Client: How can a nanobody grip a helical surface where greasy side chains lie among acids and bases? My target is a group-specific protein from Bacillaceae.

Target: MLNSLPKEVKISVTRSISSAFEKYMESIQWDEQTYAIDQFLAYWRTYAEENASWFRQLDDEIKRDPRFHEELAEKINDVIEKILNEPPTEQEIRTLNELIGRLGVDDIDYTCKMEAKYHIRRLTEQETGRRSQNGKQ

Starting nanobody: QVQLVESGGGLVQPGGSLRLSCVASGFTYSTFVSNWFRQAPGKEREFVAGVFTFLEITYYADSVKGRFTVSRDDAKNTVYLQMNSLKPEDTGVYYCKRIDLLDRLDLWGQGTQVTVSS

A model of the two together, with the target as the first chain:
Amino acid sequence: MLNSLPKEVKISVTRSISSAFEKYMESIQWDEQTYAIDQFLAYWRTYAEENASWFRQLDDEIKRDPRFHEELAEKINDVIEKILNEPPTEQEIRTLNELIGRLGVDDIDYTCKMEAKYHIRRLTEQETGRRSQNGKQ
Amino acid sequence: QVQLVESGGGLVQPGGSLRLSCVASGFTYSTFVSNWFRQAPGKEREFVAGVFTFLEITYYADSVKGRFTVSRDDAKNTVYLQMNSLKPEDTGVYYCKRIDLLDRLDLWGQGTQVTVSS
């Protein structure tokens, strides 16, 4: 079912999963104790309804097919596993370490590229705010 | 160990009702798909009904539409199959199958026997 769909539809499905996962994890600040898969699923459903054209374009018959549901579950697991297993680049590691050093913050645990990029964005914003307070010279 | 446990089967007269339960023993979690299947002697296992959490909708084989209802109780981590207006052709072993995300659980229960006869 899912595997037989046009390539652009399959890409749209994959993108909706990864985008919703990133936004969900950002909303909980990558806190492992807050994470709940059912909360991610509710977030992704809303995200797909609002942002993913594949969701509207699929026939209702396909959406109600248990084979499609099983394939979609497999796809979600594969996408999330790939995200969580992708390491940050050397440049991302260097950028994050430089930010940690300049801001004097405690060391940060992260295990994947997406998490590292979240912290780079967070610390960059913190540094910009600190510069605004201190940079009136 | 995580196992799925079906219960609620039994012997019932045509036109009667049964409610099956499927509960995960042990821990679990975020169920993405819960499906009921059945198998009569000498036949292949066939889909009966299911619930797809992502869309919050239930699905039924044509042979059971209007007679069977799937429901969930998340607090008890249980999926139910309410079977009404039972017919002899509904006889078989009923299995629940569950797919959870991230734990990659793709498990079958041991089954519960449903027998519909006069």
């Amino acid at each position: 079912m899912l595997n037989s769909l046009p390539k652009e539809v399959k890409i749209s499905v994959t993108r909706s999963i990864s985008s919703a996962f990133e936004k969900y994890m950002e909303s909980i600040q990558w806190d492992e104790q807050t994470y709940a898969i059912d909360q991610f699923l509710a977030y992704w459903r809303t995200y797909a309804e609002e942002n993913a054209s594949w969701f509207r374009q699929l026939d209702d018959e396909i959406k109600r097919d248990p084979r499609f549901h099983e394939e979609l579950a497999e796809k979600i697991n594969d996408v999330i596993e790939k995200i969580l297993n992708e390491p940050p680049t050397e440049q991302e590691i260097r950028t994050l370490n430089e930010l940690i050093g300049r801001l004097g913050v405690d060391d940060i645990d992260y295990t994947c590229k997406m998490e590292a990029k979240y912290h780079i964005r967070r610390l960059t914003e913190q540094e910009t705010g600190r510069r605004s307070q201190n940079g009136k010279q | 160990q995580v196992q799925l446990v079906e219960s609620g089967g039994g012997l019932v007269q045509p036109g009667g009702s049964l409610r099956l339960s499927c509960v995960a023993s042990g821990f679990t979690y975020s169920t993405f798909v819960s499906n009921w299947f059945r198998q009569a002697p000498g036949k292949e296992r066939e889909f009966v009904a299911g619930v797809f959490t992502f869309l919050e909708i239930t699905y039924y084989a044509d042979s059971v539409k209007g007679r069977f209802t799937v429901s969930r109780d998340d607090a008890k981590n249980t999926v139910y199959l309410q079977m009404n207006s039972l017919k002899p052709e509904d006889t078989g072993v009923y299995y629940c199958k569950r797919i959870d995300l991230l734990d990659r659980l793709d498990l079958w229960g041991q089954g519960t026997q449903v027998t519909v006869s006069s």

Consultant: It must cover nonpolar patches without stranding charges away from water or a partner. Every structure and outcome here is computed, with nothing measured in a lab. Numbering runs sequentially along each chain, with no antibody scheme. Each mutant is compared with the template, the best design so far.

Client: What about S30->T, Y59->H and L101->F in the nanobody?

Consultant: Predicted affinity is much lower, and no reliable pose emerges. Originally, S30 touches target I37, Y59 hydrogen-bonds to target H69, and L101 meets the target's hydrophobic I37, L41, A73 and I76. Phenylalanine may crowd that patch, but the mutations cannot be separated.

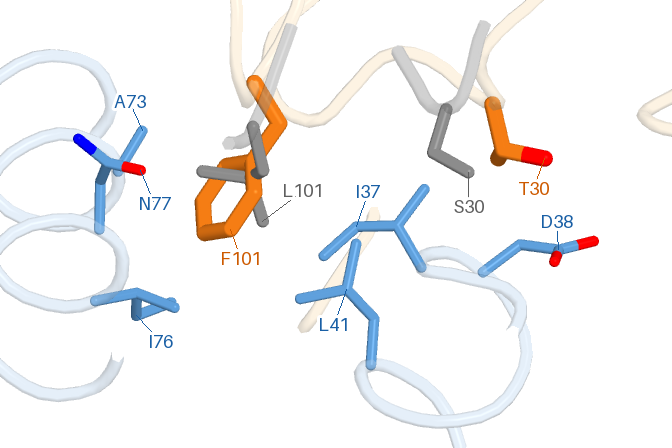
L101->F and S30->T near target I37, L41 and I76, with old side chains gray, new ones orange and target residues blue. Dashes in these pictures mark polar contacts in a single prediction; the text follows the consensus of the predictions, so the two can differ.

Client: And K97->R, in CDR3?

Consultant: That lowers predicted affinity and leaves the pose uncertain. K97 forms a salt bridge with target E70. Arginine keeps the charge, so its larger, flatter tip may be the problem.

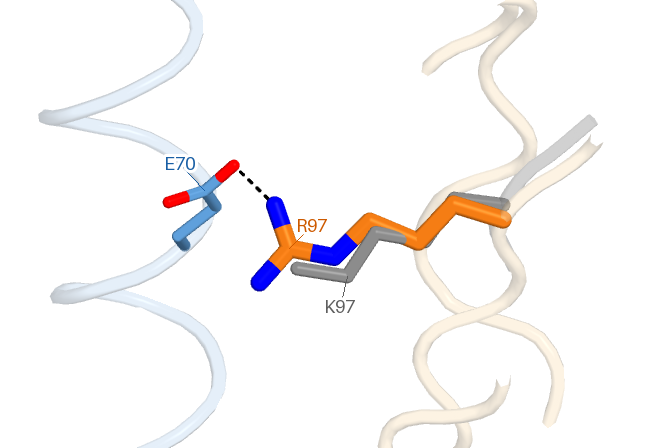
K97->R beside target E70.

Client: S30->L, F54->Y and L55->P?

Consultant: Predicted affinity is lower, without a dependable pose. In CDR2, F54 lies against target W44, R45 and F55, and L55 against target F55 and K63. Proline could distort this loop, though the added hydroxyl or bulkier position 30 may also matter.

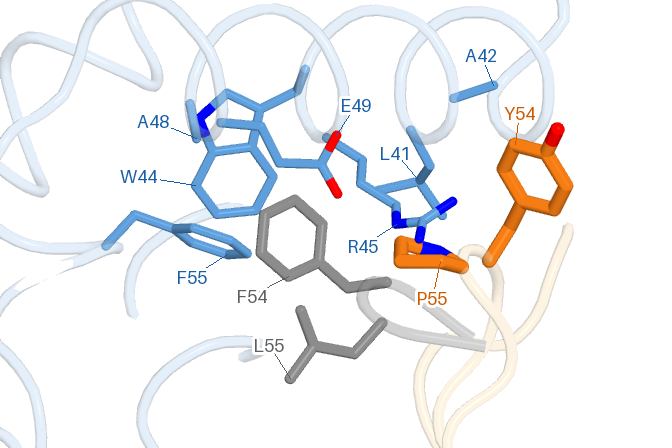
F54->Y and L55->P, overlaid on the template's pose, near target W44, R45 and F55.

Client: S30->R, F54->Q and R104->N?

Consultant: The result is far lower predicted affinity and no trustworthy pose. Glutamine puts a polar group where F54 meets aromatic rings, and asparagine lacks the charge pairing R104 with target D78 and E81.

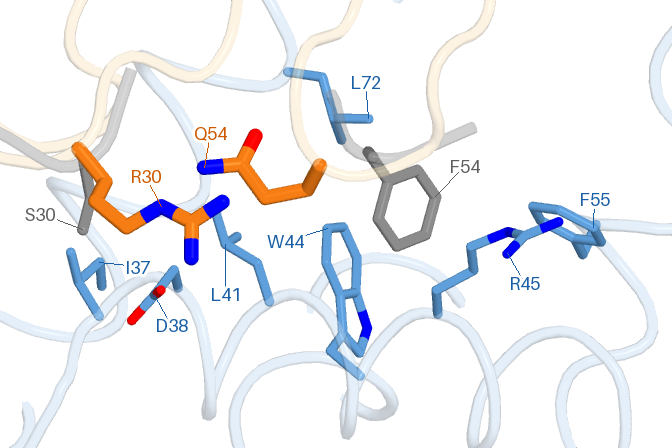
F54->Q and S30->R, overlaid on the template's pose, near target I37, W44 and F55.

Client: F52->T, F54->L and Y59->H?

Consultant: Predicted affinity falls sharply, and the placement is unresolved. All three aromatic residues change together, including F52 and Y59, which both touch target H69, so no single cause stands out.

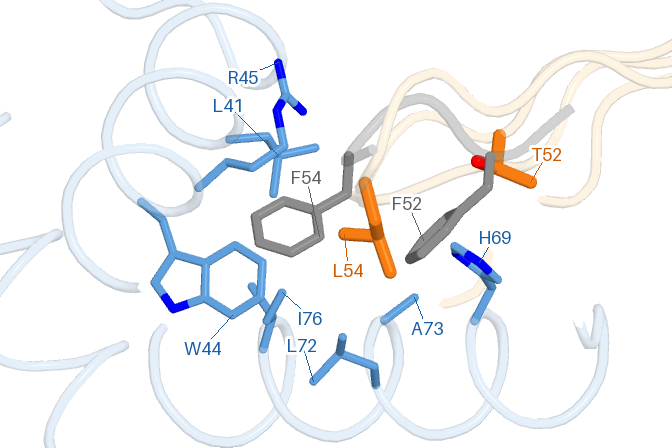
F54->L and F52->T near target W44, R45 and H69.

Client: F52->S alone?

Consultant: Predicted affinity is higher, and this becomes the template. Serine still touches target H69, which binder L55 and I57 now reach too, although Y59 loses its hydrogen bond there. Removing the ring plausibly lets CDR2 settle around the histidine.

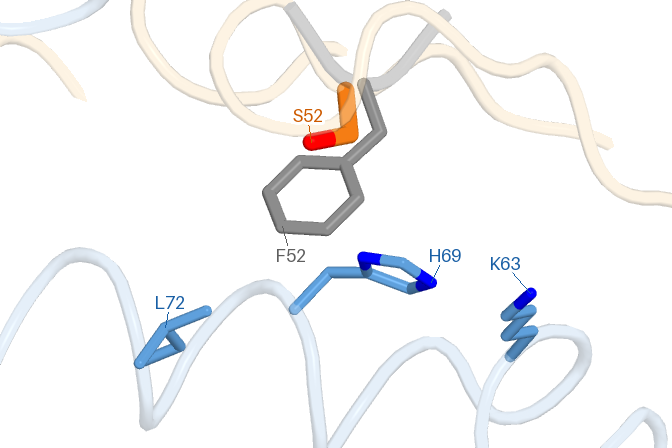
F52->S near target K63, H69 and L72.

Client: S30->G and F32->Y in CDR1, with L101->V?

Consultant: Together they raise predicted affinity, and all are carried forward. Position 30 gives up a hydrogen bond to target D38, and position 32 leaves target L41, A73 and I76. Binder F54 shifts from target W44 and F55 toward L41 and A73, while V101 keeps target I37 and adds N77. The gain may come from this repacking.

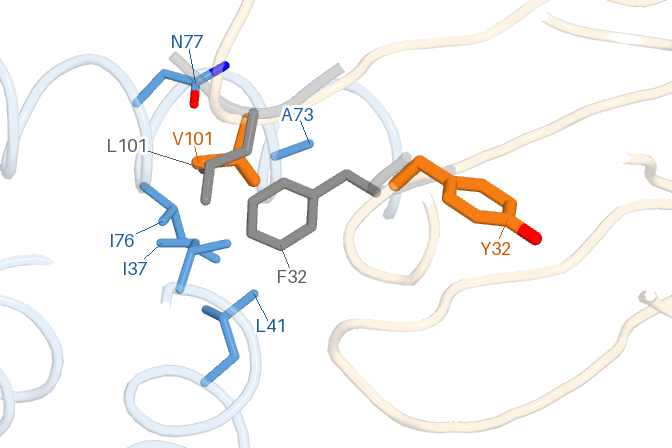
L101->V and F32->Y near target I37, L41, I76 and N77.

Client: What does reversing one, Y32->F, do?

Consultant: Predicted affinity is about the same, so Y32 stays. Phenylalanine regains target L41, A73 and I76, which tyrosine does not steadily touch, but binder T31, L55 and V101 lose contacts. The exchanges may cancel.

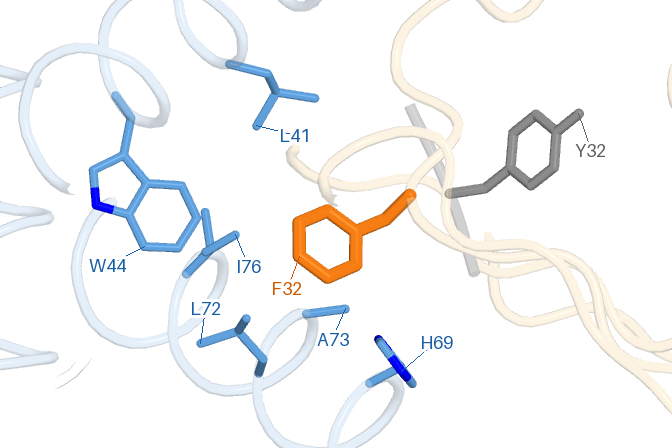
Y32->F near target L41, A73 and I76.

Client: T31->S, F54->M and I99->T?

Consultant: This mutant has higher predicted affinity and becomes the template. S31 only grazes target D38 and L41, and T99 loosens from target E70. M54 keeps the backbone hydrogen bond to target R45 and the packing on A73 and I76, trading L41 for H69 and L72. Its flexible chain may suit that surface, though it is never tested alone. Binder D62 also gains a salt bridge with target R64.

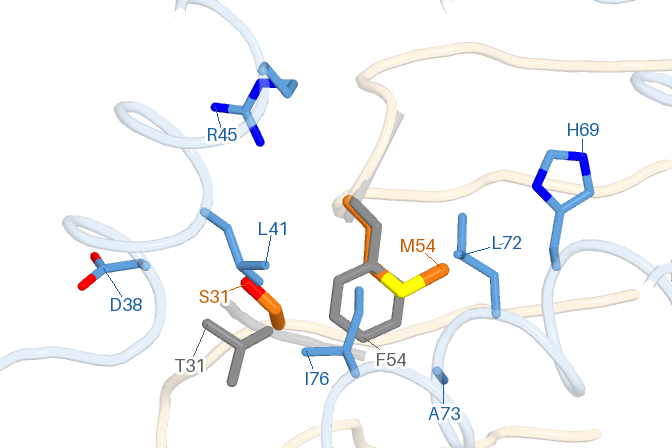
F54->M and T31->S near target L41, H69, L72 and I76.

Client: L55->E, Y59->L and L102->I?

Consultant: Predicted affinity drops steeply, with no settled pose. L55 now sits against target W44, F55 and L72, where a carboxylate would probably be costly to bury. Y59's ring and L102's fit on target I37 are also at stake.

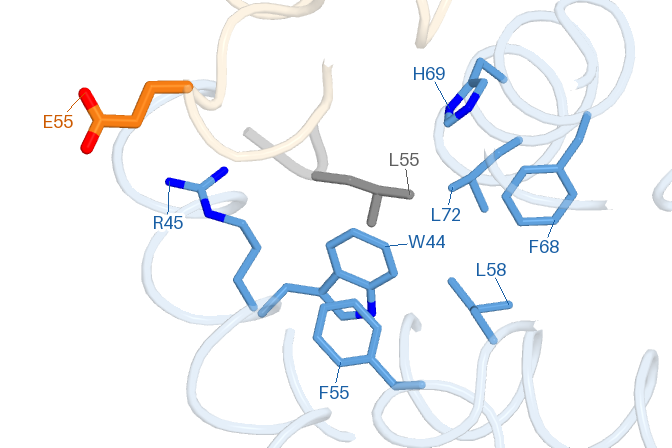
L55->E, overlaid on the template's pose, near target W44, F55 and L72.

Client: N35->S, Y59->R and R104->S?

Consultant: Much lower predicted affinity, and the binder has no clear position. N35 hydrogen-bonds to target E70, which serine may not reach. R104's salt bridges are forfeited, and R59 would bring positive charge toward target K63 and R64.

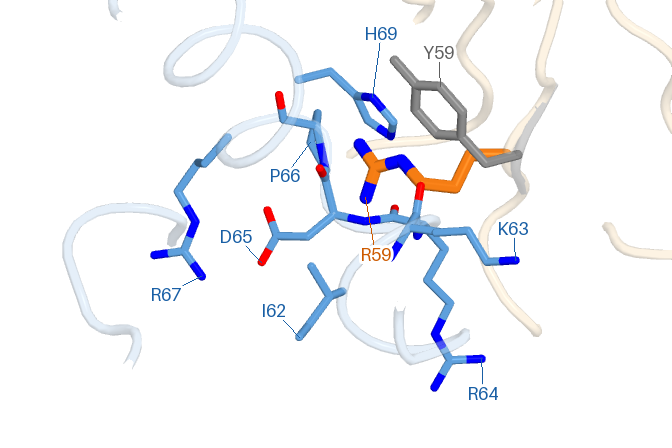
Y59->R, overlaid on the template's pose, near target K63, R64 and H69.

Client: S52->R, Y59->L and R104->N?

Consultant: These give far lower predicted affinity and no convincing pose. Arginine returns bulk beside target H69, where serine proves more favorable than phenylalanine, while Y59's ring and R104's charge both go.

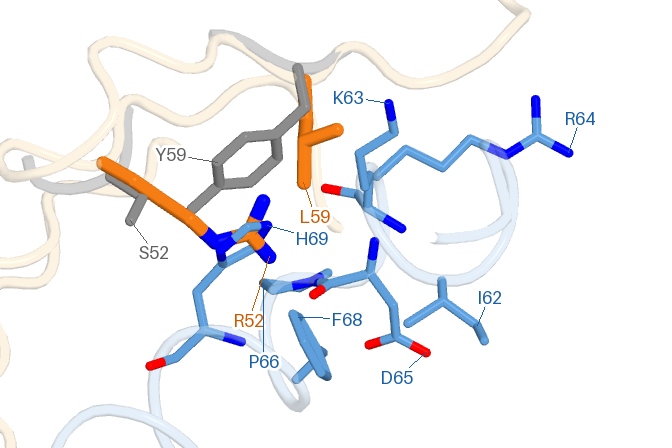
Y59->L and S52->R, overlaid on the template's pose, near target K63, R64 and H69.

Client: S31->L, L55->F and L102->M?

Consultant: Predicted affinity is much lower. Yet all three make contacts: L31 with target I37, D38 and L41, M102 with I37 and I80, and binder F55 with target F55, F68, H69 and L72. Position 55 leaves target W44, and binder N35 and F37 lose target P66. The added bulk may shift the whole nanobody.

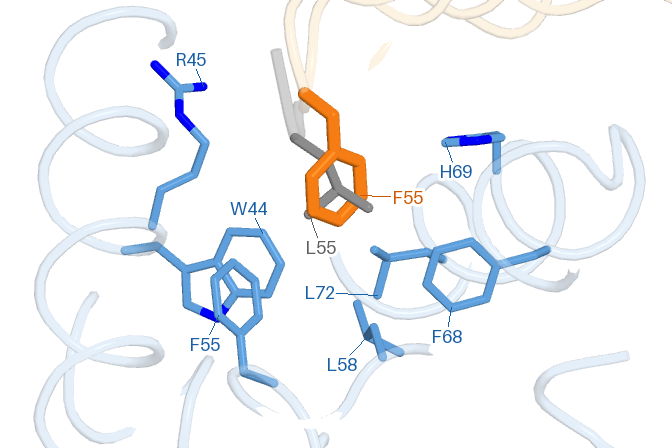
L55->F near target W44, F55, F68 and L72.

Client: V101->P?

Consultant: Predicted affinity hardly changes, and valine stays. Proline keeps target I37 but, lacking a backbone NH, loses the hydrogen bond to target N77. New packing by binder Y32 on target I37 and L41 may compensate.

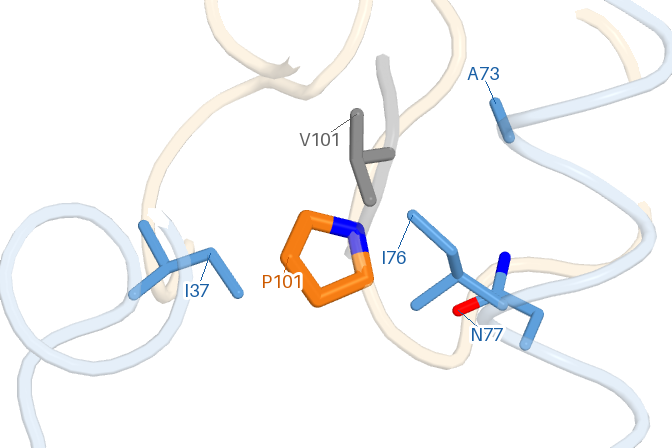
V101->P near target I37 and N77.

Client: Y59->P?

Consultant: Here predicted affinity is far lower. Tyrosine spans target K63, R64 and H69, whereas proline reaches only R64. This isolated change suggests the ring matters, though proline may also disturb the backbone.

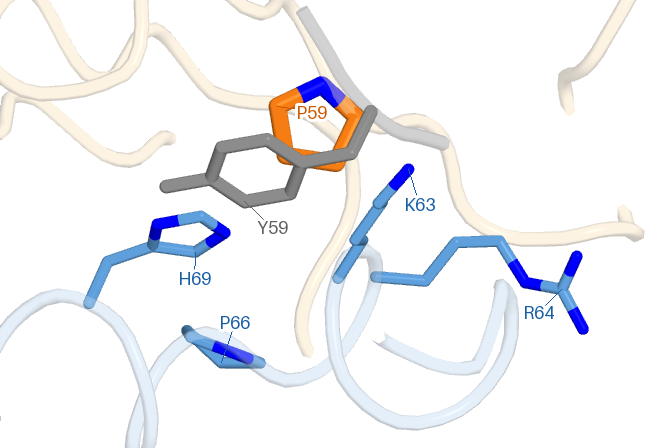
Y59->P near target K63, R64 and H69.

Client: V33->S, Y59->E and K97->H?

Consultant: Predicted affinity plunges, leaving no reliable pose. Glutamate might complement target K63 and R64 but lacks tyrosine's broad face. Serine offers target H69 less nonpolar surface than V33, and mostly neutral histidine is a poor partner for target E70.

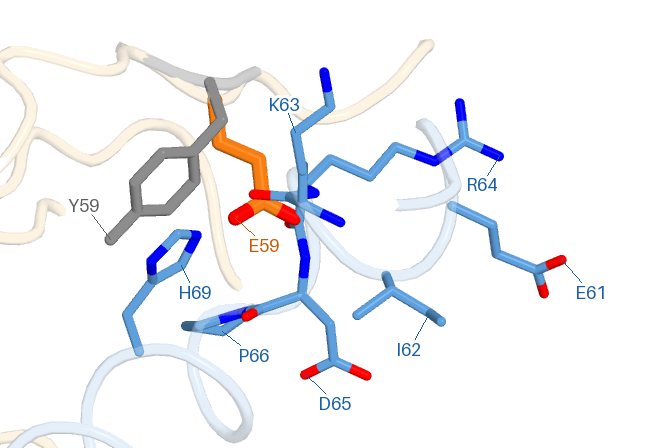
Y59->E, overlaid on the template's pose, near target K63, R64 and H69.

Client: N35->D, L55->P and R104->Y?

Consultant: Again predicted affinity is much lower, and the pose is undetermined. Aspartate could repel target E70, proline removes leucine's reach toward target W44, and tyrosine cannot replace R104's salt bridges. Any of these could contribute.

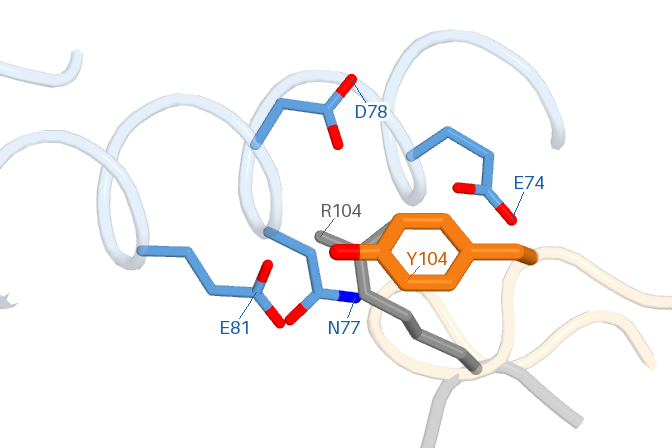
R104->Y, overlaid on the template's pose, near target N77, D78 and E81.

Client: Which design comes out best?

Consultant: The one carrying S30->G, T31->S, F32->Y, F52->S, F54->M, I99->T and L101->V. Its predicted affinity is far higher than at the start, and its interface is confidently modelled.

Final nanobody: QVQLVESGGGLVQPGGSLRLSCVASGFTYGSYVSNWFRQAPGKEREFVAGVSTMLEITYYADSVKGRFTVSRDDAKNTVYLQMNSLKPEDTGVYYCKRTDVLDRLDLWGQGTQVTVSS

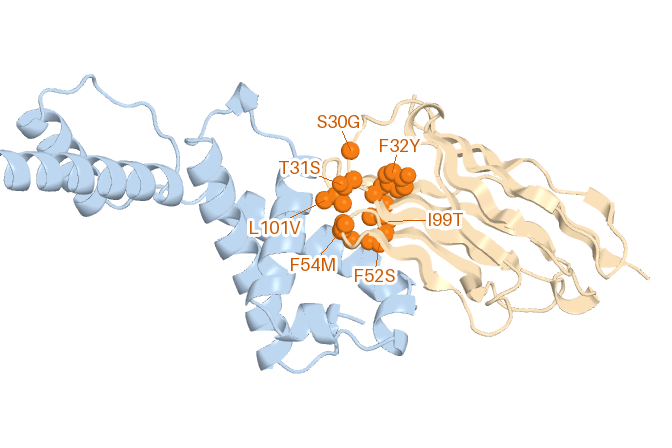
The final complex, with the target pale blue, the binder pale orange and changed side chains as orange spheres.

Client: So what does this target want?

Consultant: The predictions favor a hydrophobic center with matched charges around it. Binder M54 covers target L72, A73 and I76, L55 meets target W44 and F55, and V101 and L102 cover target I37. Beside target H69, they favor a small residue at binder position 52 and tyrosine at 59. Binder K97 and R104 answer the target's acidic E70, D78 and E81, while binder E56 and D62 pair with target R45 and R64.

Single mutations argue against phenylalanine at 52, proline at 59 and arginine at 97. Combined mutations suggest, less firmly, avoiding other replacements for Y59, charge or proline at 55, and loss of R104. Extra contacts alone do not ensure higher predicted affinity.